# Binding a strand edge and helical cleft in a Lentzea DUF4937 protein

How can one binder satisfy exposed backbone, mixed charges and an oily cleft at once? This site on a DUF4937 domain-containing protein from Lentzea offers a strand whose charged and hydrophobic side chains alternate, next to helices bearing aromatic and polar groups. Every structure and outcome here is computed, and no verdict on binding has been checked by experiment.

The target, possibly one domain of the protein: MLIKWVRCEVTDPAAFDRGQRGWGALAGLPGFLGQRGGWGEQGIAHVVAFWRSADDHAAFLAGPHDALAAAQRGTYGEIEVRLFEGDPALVASDLRCVTGEVVALEPSWTVPPAV

The starting 86-residue minibinder: SAEEALIARTAARAIAKLEAEDPDPDAEYEVEPEYADDPETGERALVAVHVFRYRRGRLIIIKTTVLSPPEGFSPSQQRAPDRHIN

Computed backbone of the complex, before any changes:
């Protein structure tokens, strides 16, 4: 299972939040297993996505990703994206198991997989 | 040029942070500048520097630094999407 951990140094928190609420279309994508996110310390935003495989994630990047991402450009000054294999049990775990810090979850940033 | 120096400094800082966090003598890096255009003047500006970290040919980290545009630069309201968020 692929884990995608996005860490942003946010410069405009209200605009970042508005953009991050717009990822609901992920729910129907092949291999999407869920996404959760929230605030860490000192203006850091964390978003963690779970994908069945790297190939499913690559199809997402080549297809709908850029249209969904357009709303968040200019809301952060630095972004780190980590891609790694992880235990499927992490999908339901506290995000600190991925990020290394407490994440104050934003429920409006949560995208469950399609049923 | 000043632009080339800015790209090099930005990439070097990003790489140094990654190495300080997780040293890896086998890591390979690629650097990609990103530009945007001013539709009124045709001027191009450096808007981001992307650093890609590979381990044994596999991409493991993308670190992107977003840069402030030059004074007077007015890119299109609809900027290119950030390829690396979410």
């Amino acid at each position: 299972m692929l884990i995608k951990w996005v860490r942003c140094e946010v410069t405009d928190p209200a605009a970042f939040d508005r953009g991050q609420r717009g990822w609901g279309a992920l729910a129907g994508l092949p291999g999407f297993l869920g996404q959760r996110g929230g605030w860490g310390e000192q203006g850091i935003a964390h978003v963690v996505a779970f994908w069945r495989s790297a190939d499913d994630h690559a199809a997402f990047l080549a297809g709908p990703h850029d249209a969904l991402a357009a709303a968040q450009r200019g809301t952060y000054g630095e972004i780190e994206v980590r891609l790694f294999e992880g235990d499927p049990a992490l999908v339901a775990s506290d995000l600190r198991c991925v990020t290394g810090e407490v994440v104050a979850l934003e429920p409006s940033w949560t995208v469950p997989p399609a049923v | 040029s000043a632009e080339e120096a800015l790209i090099a400094r930005t990439a070097a800082r990003a790489i140094a942070k990654l190495e300080a966090e997780d040293p890896d003598p086998d890591a390979e890096y690629e650097v990609e500048p990103e530009y945007a255009d001013d539709p009124e003047t045709g001027e191009r500006a450096l808007v981001a520097v992307h650093v890609f970290r590979y381990r044994r040919g596999r991409l493991i980290i993308i670190k992107t630094t977003v840069l402030s545009p030059p004074e007077g630069f007015s890119p299109s309201q609809q900027r290119a999407p950030d390829r690396h968020i979410n």

The binder's third strand pairs with the target strand from G77 to L83, while its second helix and tail lie against the cleft. Substitutions always refer to the binder, and each candidate is compared with the parent sequence, the best design up to that point.

## The strand and the tail

What does L59P do to a strand residue that only grazes target L83? The modelled interface deteriorates. Proline still grazes L83, but binder D82 stops packing against target Y76. Proline's restricted backbone may suit this strand poorly.

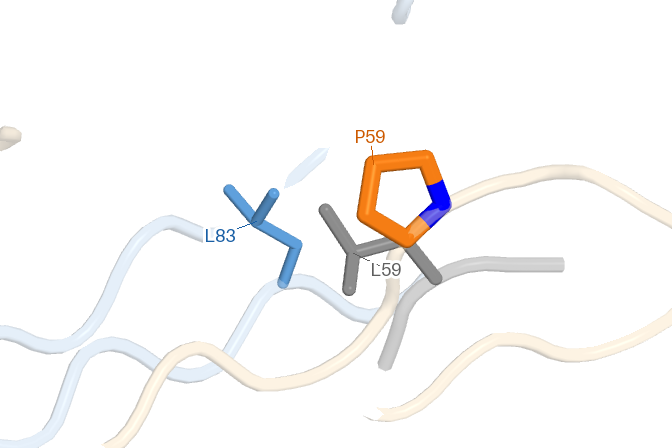
L59P beside target L83, with the old side chain gray, the new one orange and target residues blue. These views use one predicted model apiece and draw its polar contacts as dashes; the description keeps to bonds found in a majority of the models.

What follows from I85N, where the tail isoleucine packs against target F16, A69, Q72, Y76 and I79 and its backbone hydrogen-bonds to H65? The modelled interface holds about level, and the parent stays. Asparagine keeps only the backbone bond, and binder D82 lets go of target Y76. The contacts do not explain why losing so much packing costs so little.

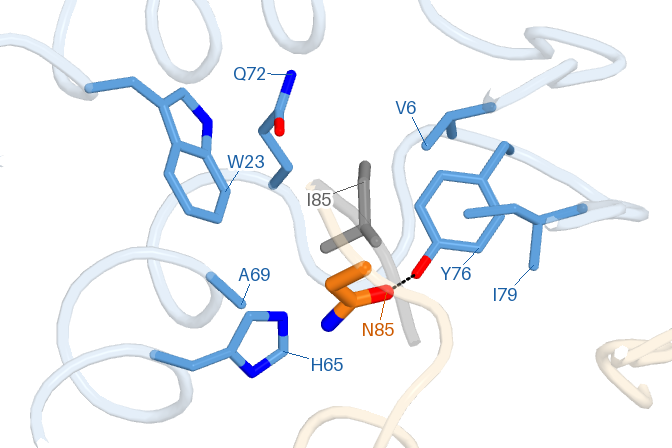
I85N among target W23, H65, A69, Q72, Y76 and I79.

How does A80D fare, given that this helix alanine makes a backbone hydrogen bond to target R73? It causes the modelled interface to deteriorate. Aspartate could in principle pair with arginine, yet it makes no lasting target contact. The added charge may unsettle the helix where the bond formed.

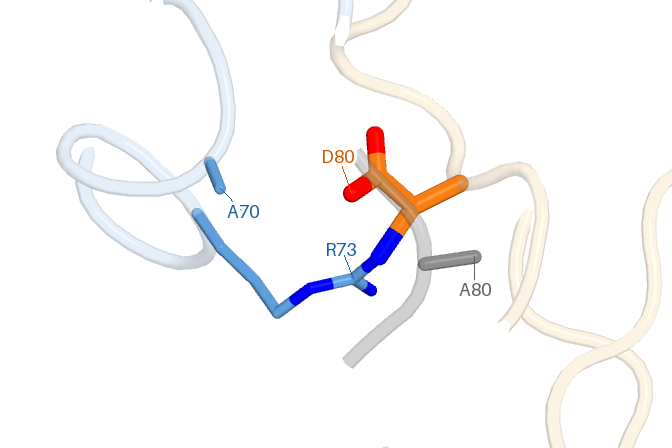
A80D near target A70 and R73.

What happens with I61Q, at a strand isoleucine lying against target R82? The modelled interface deteriorates. Glutamine still rests on R82, binder I62 gains packing on target V81, and binder D82 trades packing on target Y76 for A69. Isoleucine, branched close to the backbone, probably supports the strand better.

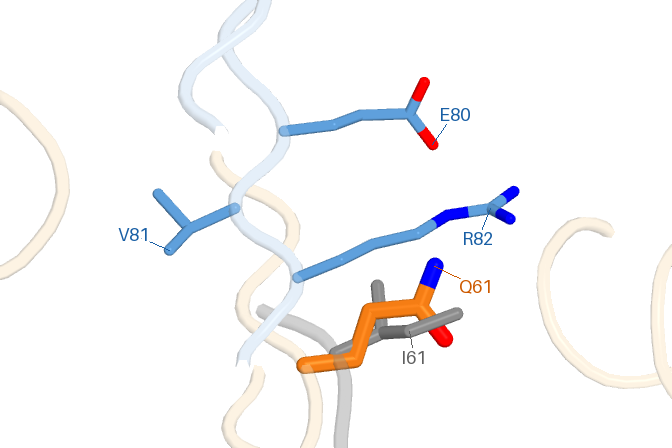
I61Q with target E80, V81 and R82.

And I61P, at the same contact with target R82? Here the modelled interface deteriorates sharply, and no reliable binding arrangement emerges. Proline lacks an amide hydrogen and bends strands, so it probably disrupts the binder's sheet.

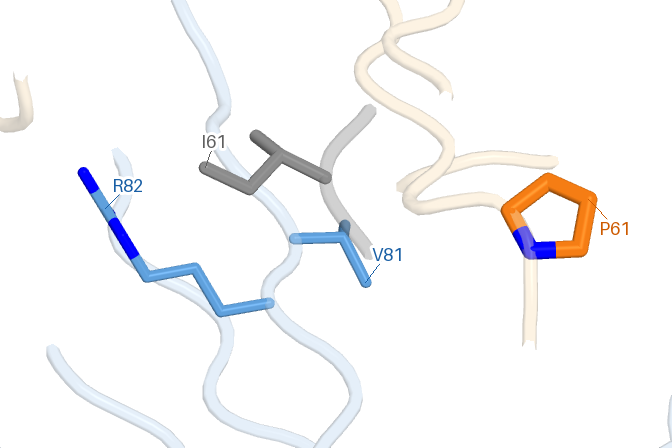
I61P laid onto the parent's pose, near target V81 and R82.

What comes of I61E/T64F/H84N? Binder I61 rests on target R82, T64 pairs backbones with and packs against target I79, and H84 brushes target K4, H65, I79 and V81. The modelled interface deteriorates severely, leaving the binder's placement uncertain. Charge at 61 or bulk at 64 could disturb the strand, but the substitutions cannot be judged separately.

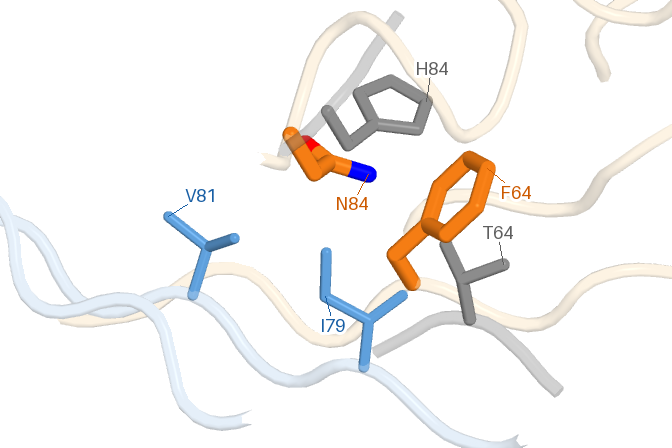
H84N and T64F near target I79 and V81.

What does T64H alone do at the threonine paired with target I79? The modelled interface deteriorates greatly. Histidine keeps the backbone bond and packing, but binder K63 loses its salt bridge and packing with target E80, and binder I85 leaves target Q72. The larger ring may nudge the strand out of alignment.

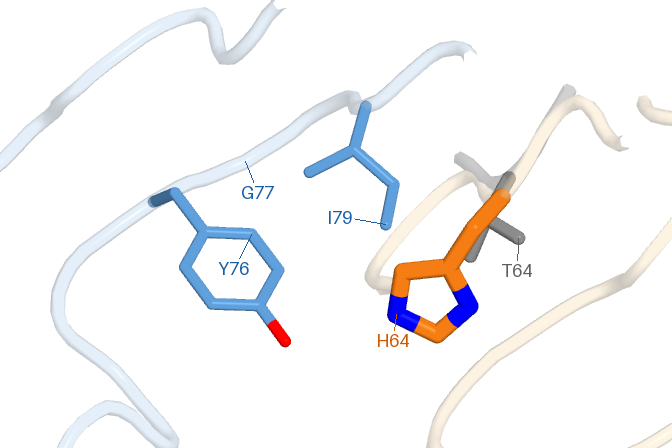
T64H with target Y76, G77 and I79.

How does E34Y/I61L/K63F turn out? Binder E34 skims target R73, I61 lies on target R82, and K63 forms salt bridges with target E78 and E80. There is a steep deterioration in the modelled interface, with no dependable pose. Which substitution or combination is responsible cannot be told from this candidate.

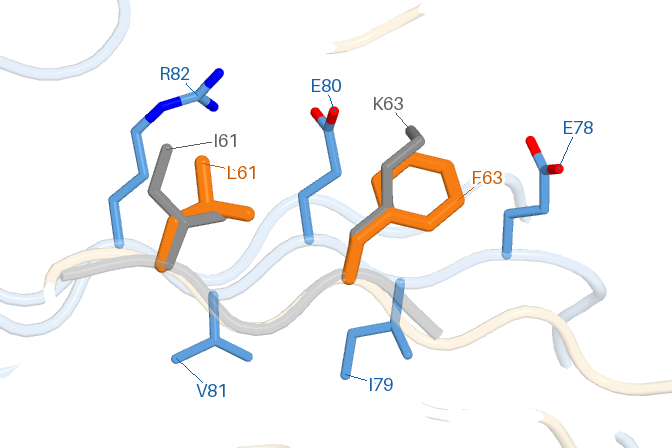
K63F and I61L along the target strand from E78 to R82.

What about H84G, at the histidine that lightly touches target K4, H65, I79 and V81? The modelled interface is essentially unchanged, so the parent is kept. Glycine still brushes I79 and V81, while binder D82 and I85 stop packing on target Y76. The histidine side chain appears to contribute little.

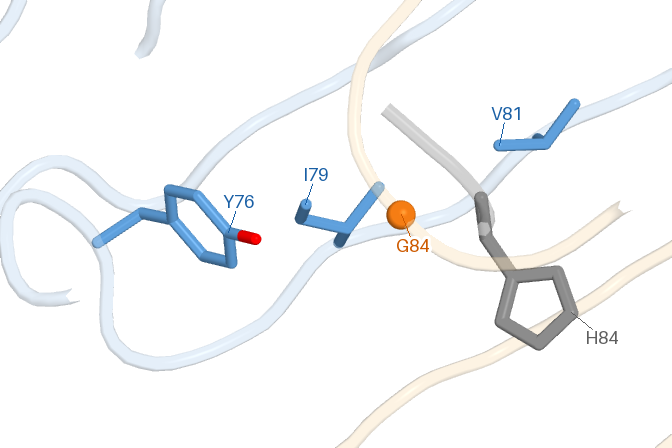
H84G near target Y76, I79 and V81.

## The charged face and its neighbours

What is the effect of K17F/K63Y/R79K? Both binder lysines form salt bridges with target E78, K63 also with E80, and binder R79 leans on target R73. The modelled interface deteriorates drastically, and the binder finds no convincing position. Removing both positive charges facing the glutamates may matter, though no single change is isolated.

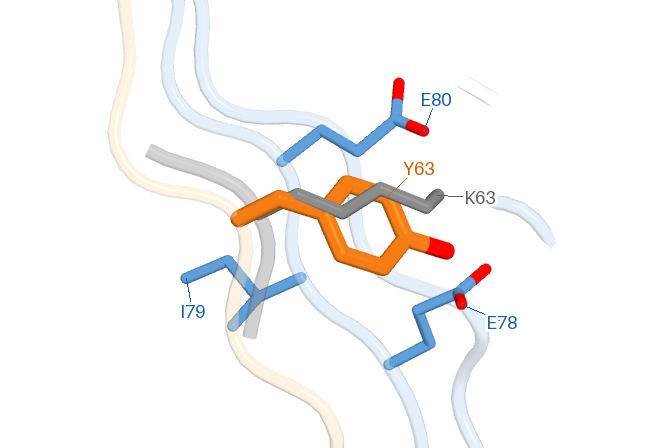
K63Y laid onto the parent's pose, beside target E78, I79 and E80.

Where does I62L/K63P/I85V lead? Binder I62 pairs backbones with target V81, K63 bridges the target glutamates, and I85 sits in the cleft. Again the modelled interface deteriorates heavily, without a trustworthy pose. A proline in the middle of the pairing strand is a plausible cause, but the other changes may contribute.

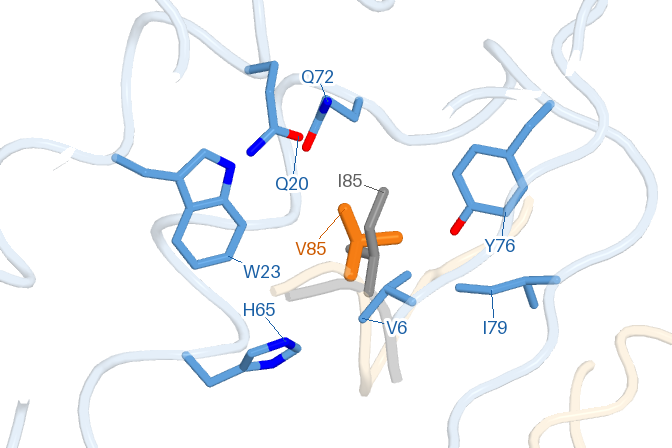
I85V among target V6, Q20, W23, H65, Q72, Y76 and I79.

What of K17Y/K63E/D82T, which replaces the same two salt-bridging lysines and an aspartate that hydrogen-bonds to and packs on target Y76? A large deterioration of the modelled interface follows, and the docking is unresolved. Glutamate at 63 would face target E78 and E80, so repulsion is a reasonable but untested explanation.

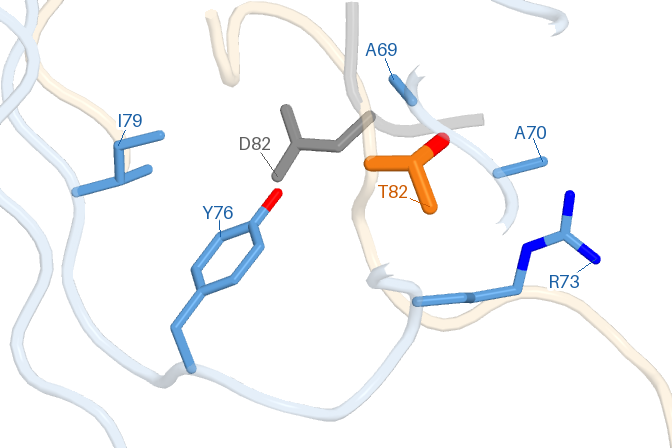
D82T near target A69, R73, Y76 and I79.

How does T64I affect the threonine's backbone pairing and packing with target I79? The modelled interface deteriorates, although isoleucine keeps both. Binder I62 and P81 gain packing on target V81 and A69 respectively, while binder K63 stops packing on target E80. Even with threonine's branching, the extra bulk may be unwelcome.

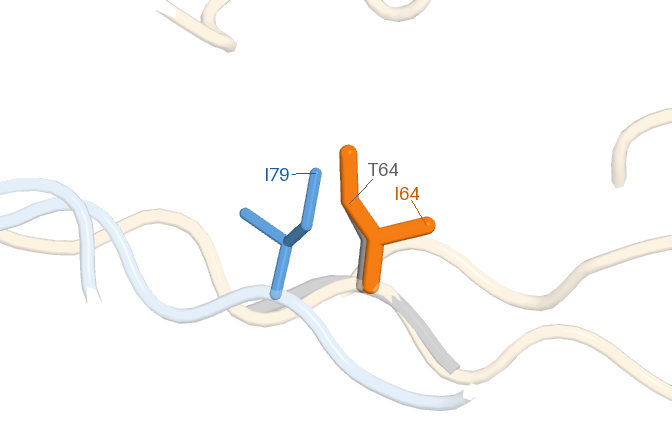
T64I beside target I79.

And T64L, at that same contact with target I79? Once more the modelled interface deteriorates. Leucine preserves the local contacts, but binder K63 again loses its packing on target E80. Histidine, isoleucine and leucine all share that loss, suggesting that the smaller threonine lets the strands sit together better.

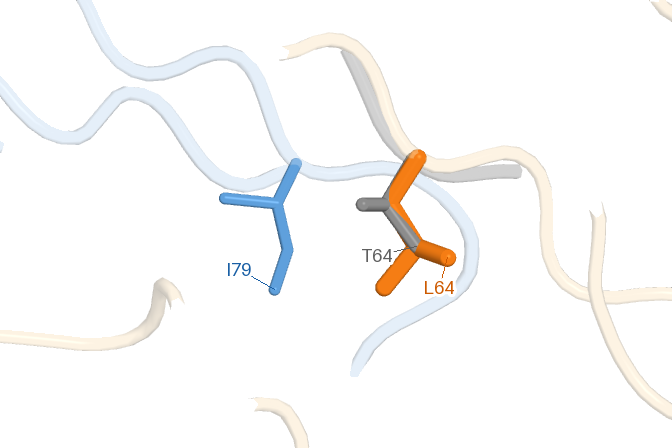
T64L beside target I79.

What does K63F do by itself, replacing the lysine that packs on target E80 and forms salt bridges with E78 and E80? The modelled interface improves greatly, and this candidate becomes the parent sequence. Phenylalanine lies against target E80 and R82, and the binder shifts: I62 now pairs with target L83 instead of V81, and I60 gives up its bond to L83. Binder K17 moves from target E78 to E80, though it also nears the like-charged target R7, and binder E21 escapes the repulsion of E80.

The ring probably covers the hydrocarbon stems of the charged side chains while K17 takes over the salt bridge. The poor showing of E34Y/I61L/K63F therefore seems to depend on the accompanying substitutions.

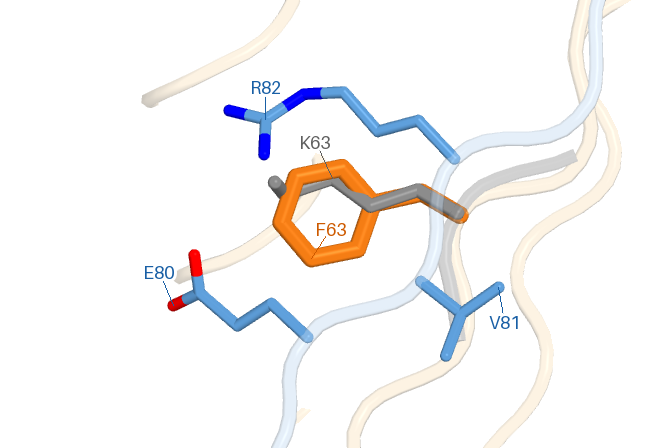
K63F with target E80, V81 and R82, the old binder laid onto the new pose.

What happens to this parent with I62F/F63K/I85Y? Binder I62 pairs with target L83, F63 covers target E80 and R82, and I85 packs on target F16, W23, A69 and Y76. The modelled interface deteriorates sharply. The strand slides back, with F62 pairing with target V81 and K63 bridging E78 and E80, while Y85 packs on target I79. The reversal fits the idea that residue 63 sets the strand alignment, though the other substitutions may share the cost.

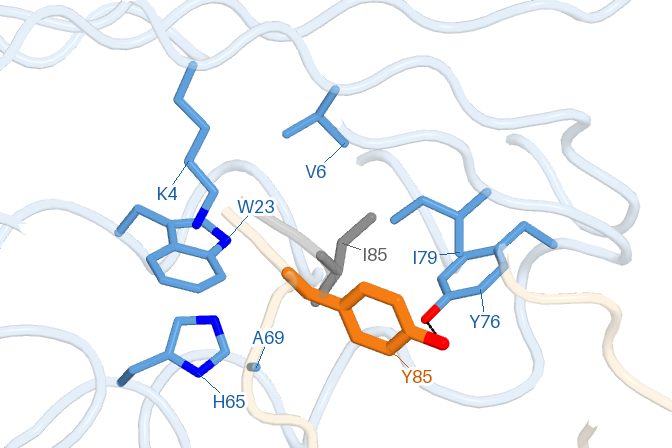
I85Y among target W23, H65, A69, Y76 and I79.

## The second helix and the cleft

What results from A8E/P39D/P81A, where binder A8 and P39 have no lasting target contact and P81 rests on target Y76? The modelled interface improves, and all three substitutions are carried forward. E8 and D39 stay clear of the target, and A81 grazes target I79. Binder D82 trades a salt bridge with target R73 for a hydrogen bond to Y76, and binder R79 leaves the like-charged R73. Binder R83 gains hydrogen bonds to target H65 and the backbone of target L61. Removing P81 may let the helix settle differently, but the credit belongs to the set.

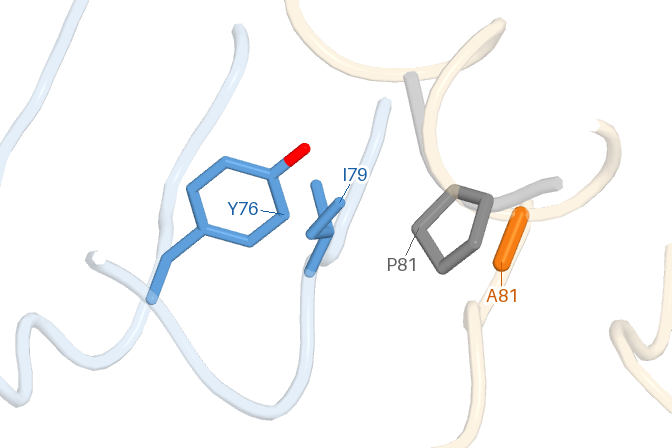
P81A near target Y76 and I79.

How does D82N fare at the aspartate now hydrogen-bonded to target Y76? The modelled interface barely changes, and the parent keeps D82. Asparagine retains that bond, adds one to the backbone of target A69 and packs on R73. Binder Q78 and R79 also reach target R73, and I62 packs on target L83, but I85 loses target I79 and N86 loses target Q72. Gains and losses may cancel, and the negative charge seems dispensable.

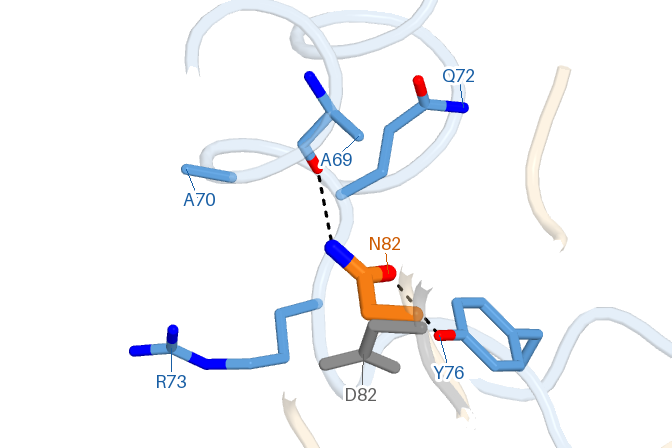
D82N with target A69, Q72, R73 and Y76.

What does V66D/I85Y/N86H bring? Binder V66 pairs with and packs on target I79, and I85 packs on target A69, Y76 and I79. Binder N86 hydrogen-bonds to target K4, Q20 and Q72 and rests on W23 and V47. The modelled interface deteriorates substantially. D66 keeps the valine's contacts, Y85 reaches target V6, C8, F16 and W23, and H86 swaps the bond to target Q72 for one to Q35. Binder T65 leaves target E78, and binder R83 loses its bond to target H65. A charge against I79 or crowding in the cleft might outweigh the added packing, but neither is tested alone.

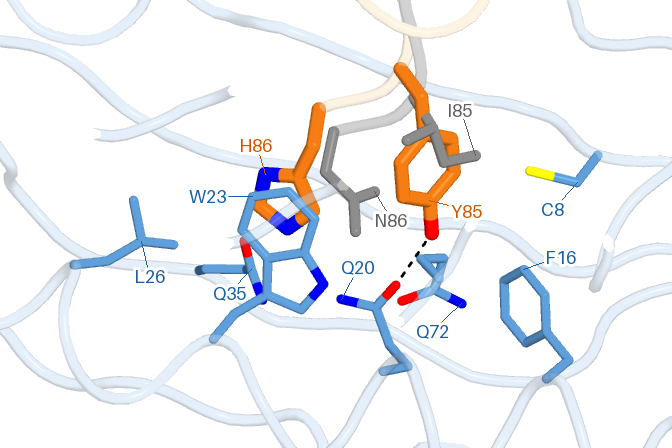
I85Y and N86H among target C8, F16, Q20, W23, Q35 and Q72.

## The whole interface

The best design carries A8E/P39D/K63F/P81A, and its modelled interface is confidently predicted and greatly improved over the start.

Its sequence: SAEEALIERTAARAIAKLEAEDPDPDAEYEVEPEYADDDETGERALVAVHVFRYRRGRLIIIFTTVLSPPEGFSPSQQRAADRHIN

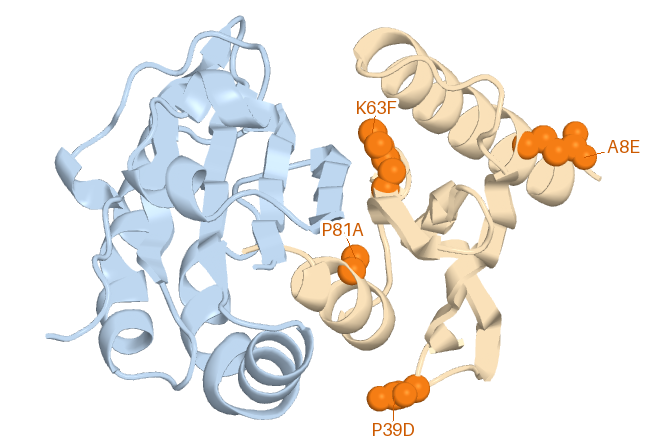
The final complex, with the target pale blue, the binder pale orange and side chains that differ from the start as orange spheres.

What does this target want from a binder? The predictions favor a strand whose positions 62, 64 and 66 pair with target L83, V81 and I79, with phenylalanine at 63 lying across target E80 and R82. Isoleucine at 61 and the small threonine at 64 outperform the replacements tried, although those comparisons come from the original strand alignment. Charge pairing comes from the first helix, where binder R13, K17 and E21 meet target E78, E80 and R82 respectively.

At the cleft, the favored design has a hydrogen-bonding aspartate at 82 for target Y76, with asparagine about as good. Binder R83 pairs with target D66, I85 covers target A69, Y76 and I79, and N86 bonds to target K4, Q20 and Q72. In the starting pose, glycine at 84 or asparagine at 85 costs little.

The predictions disfavor proline in the pairing strand, larger side chains at 64 and aspartate at 80. Tyrosine at 85 appears only in combinations that fare poorly, and even extensive packing there does not ensure stronger predicted binding.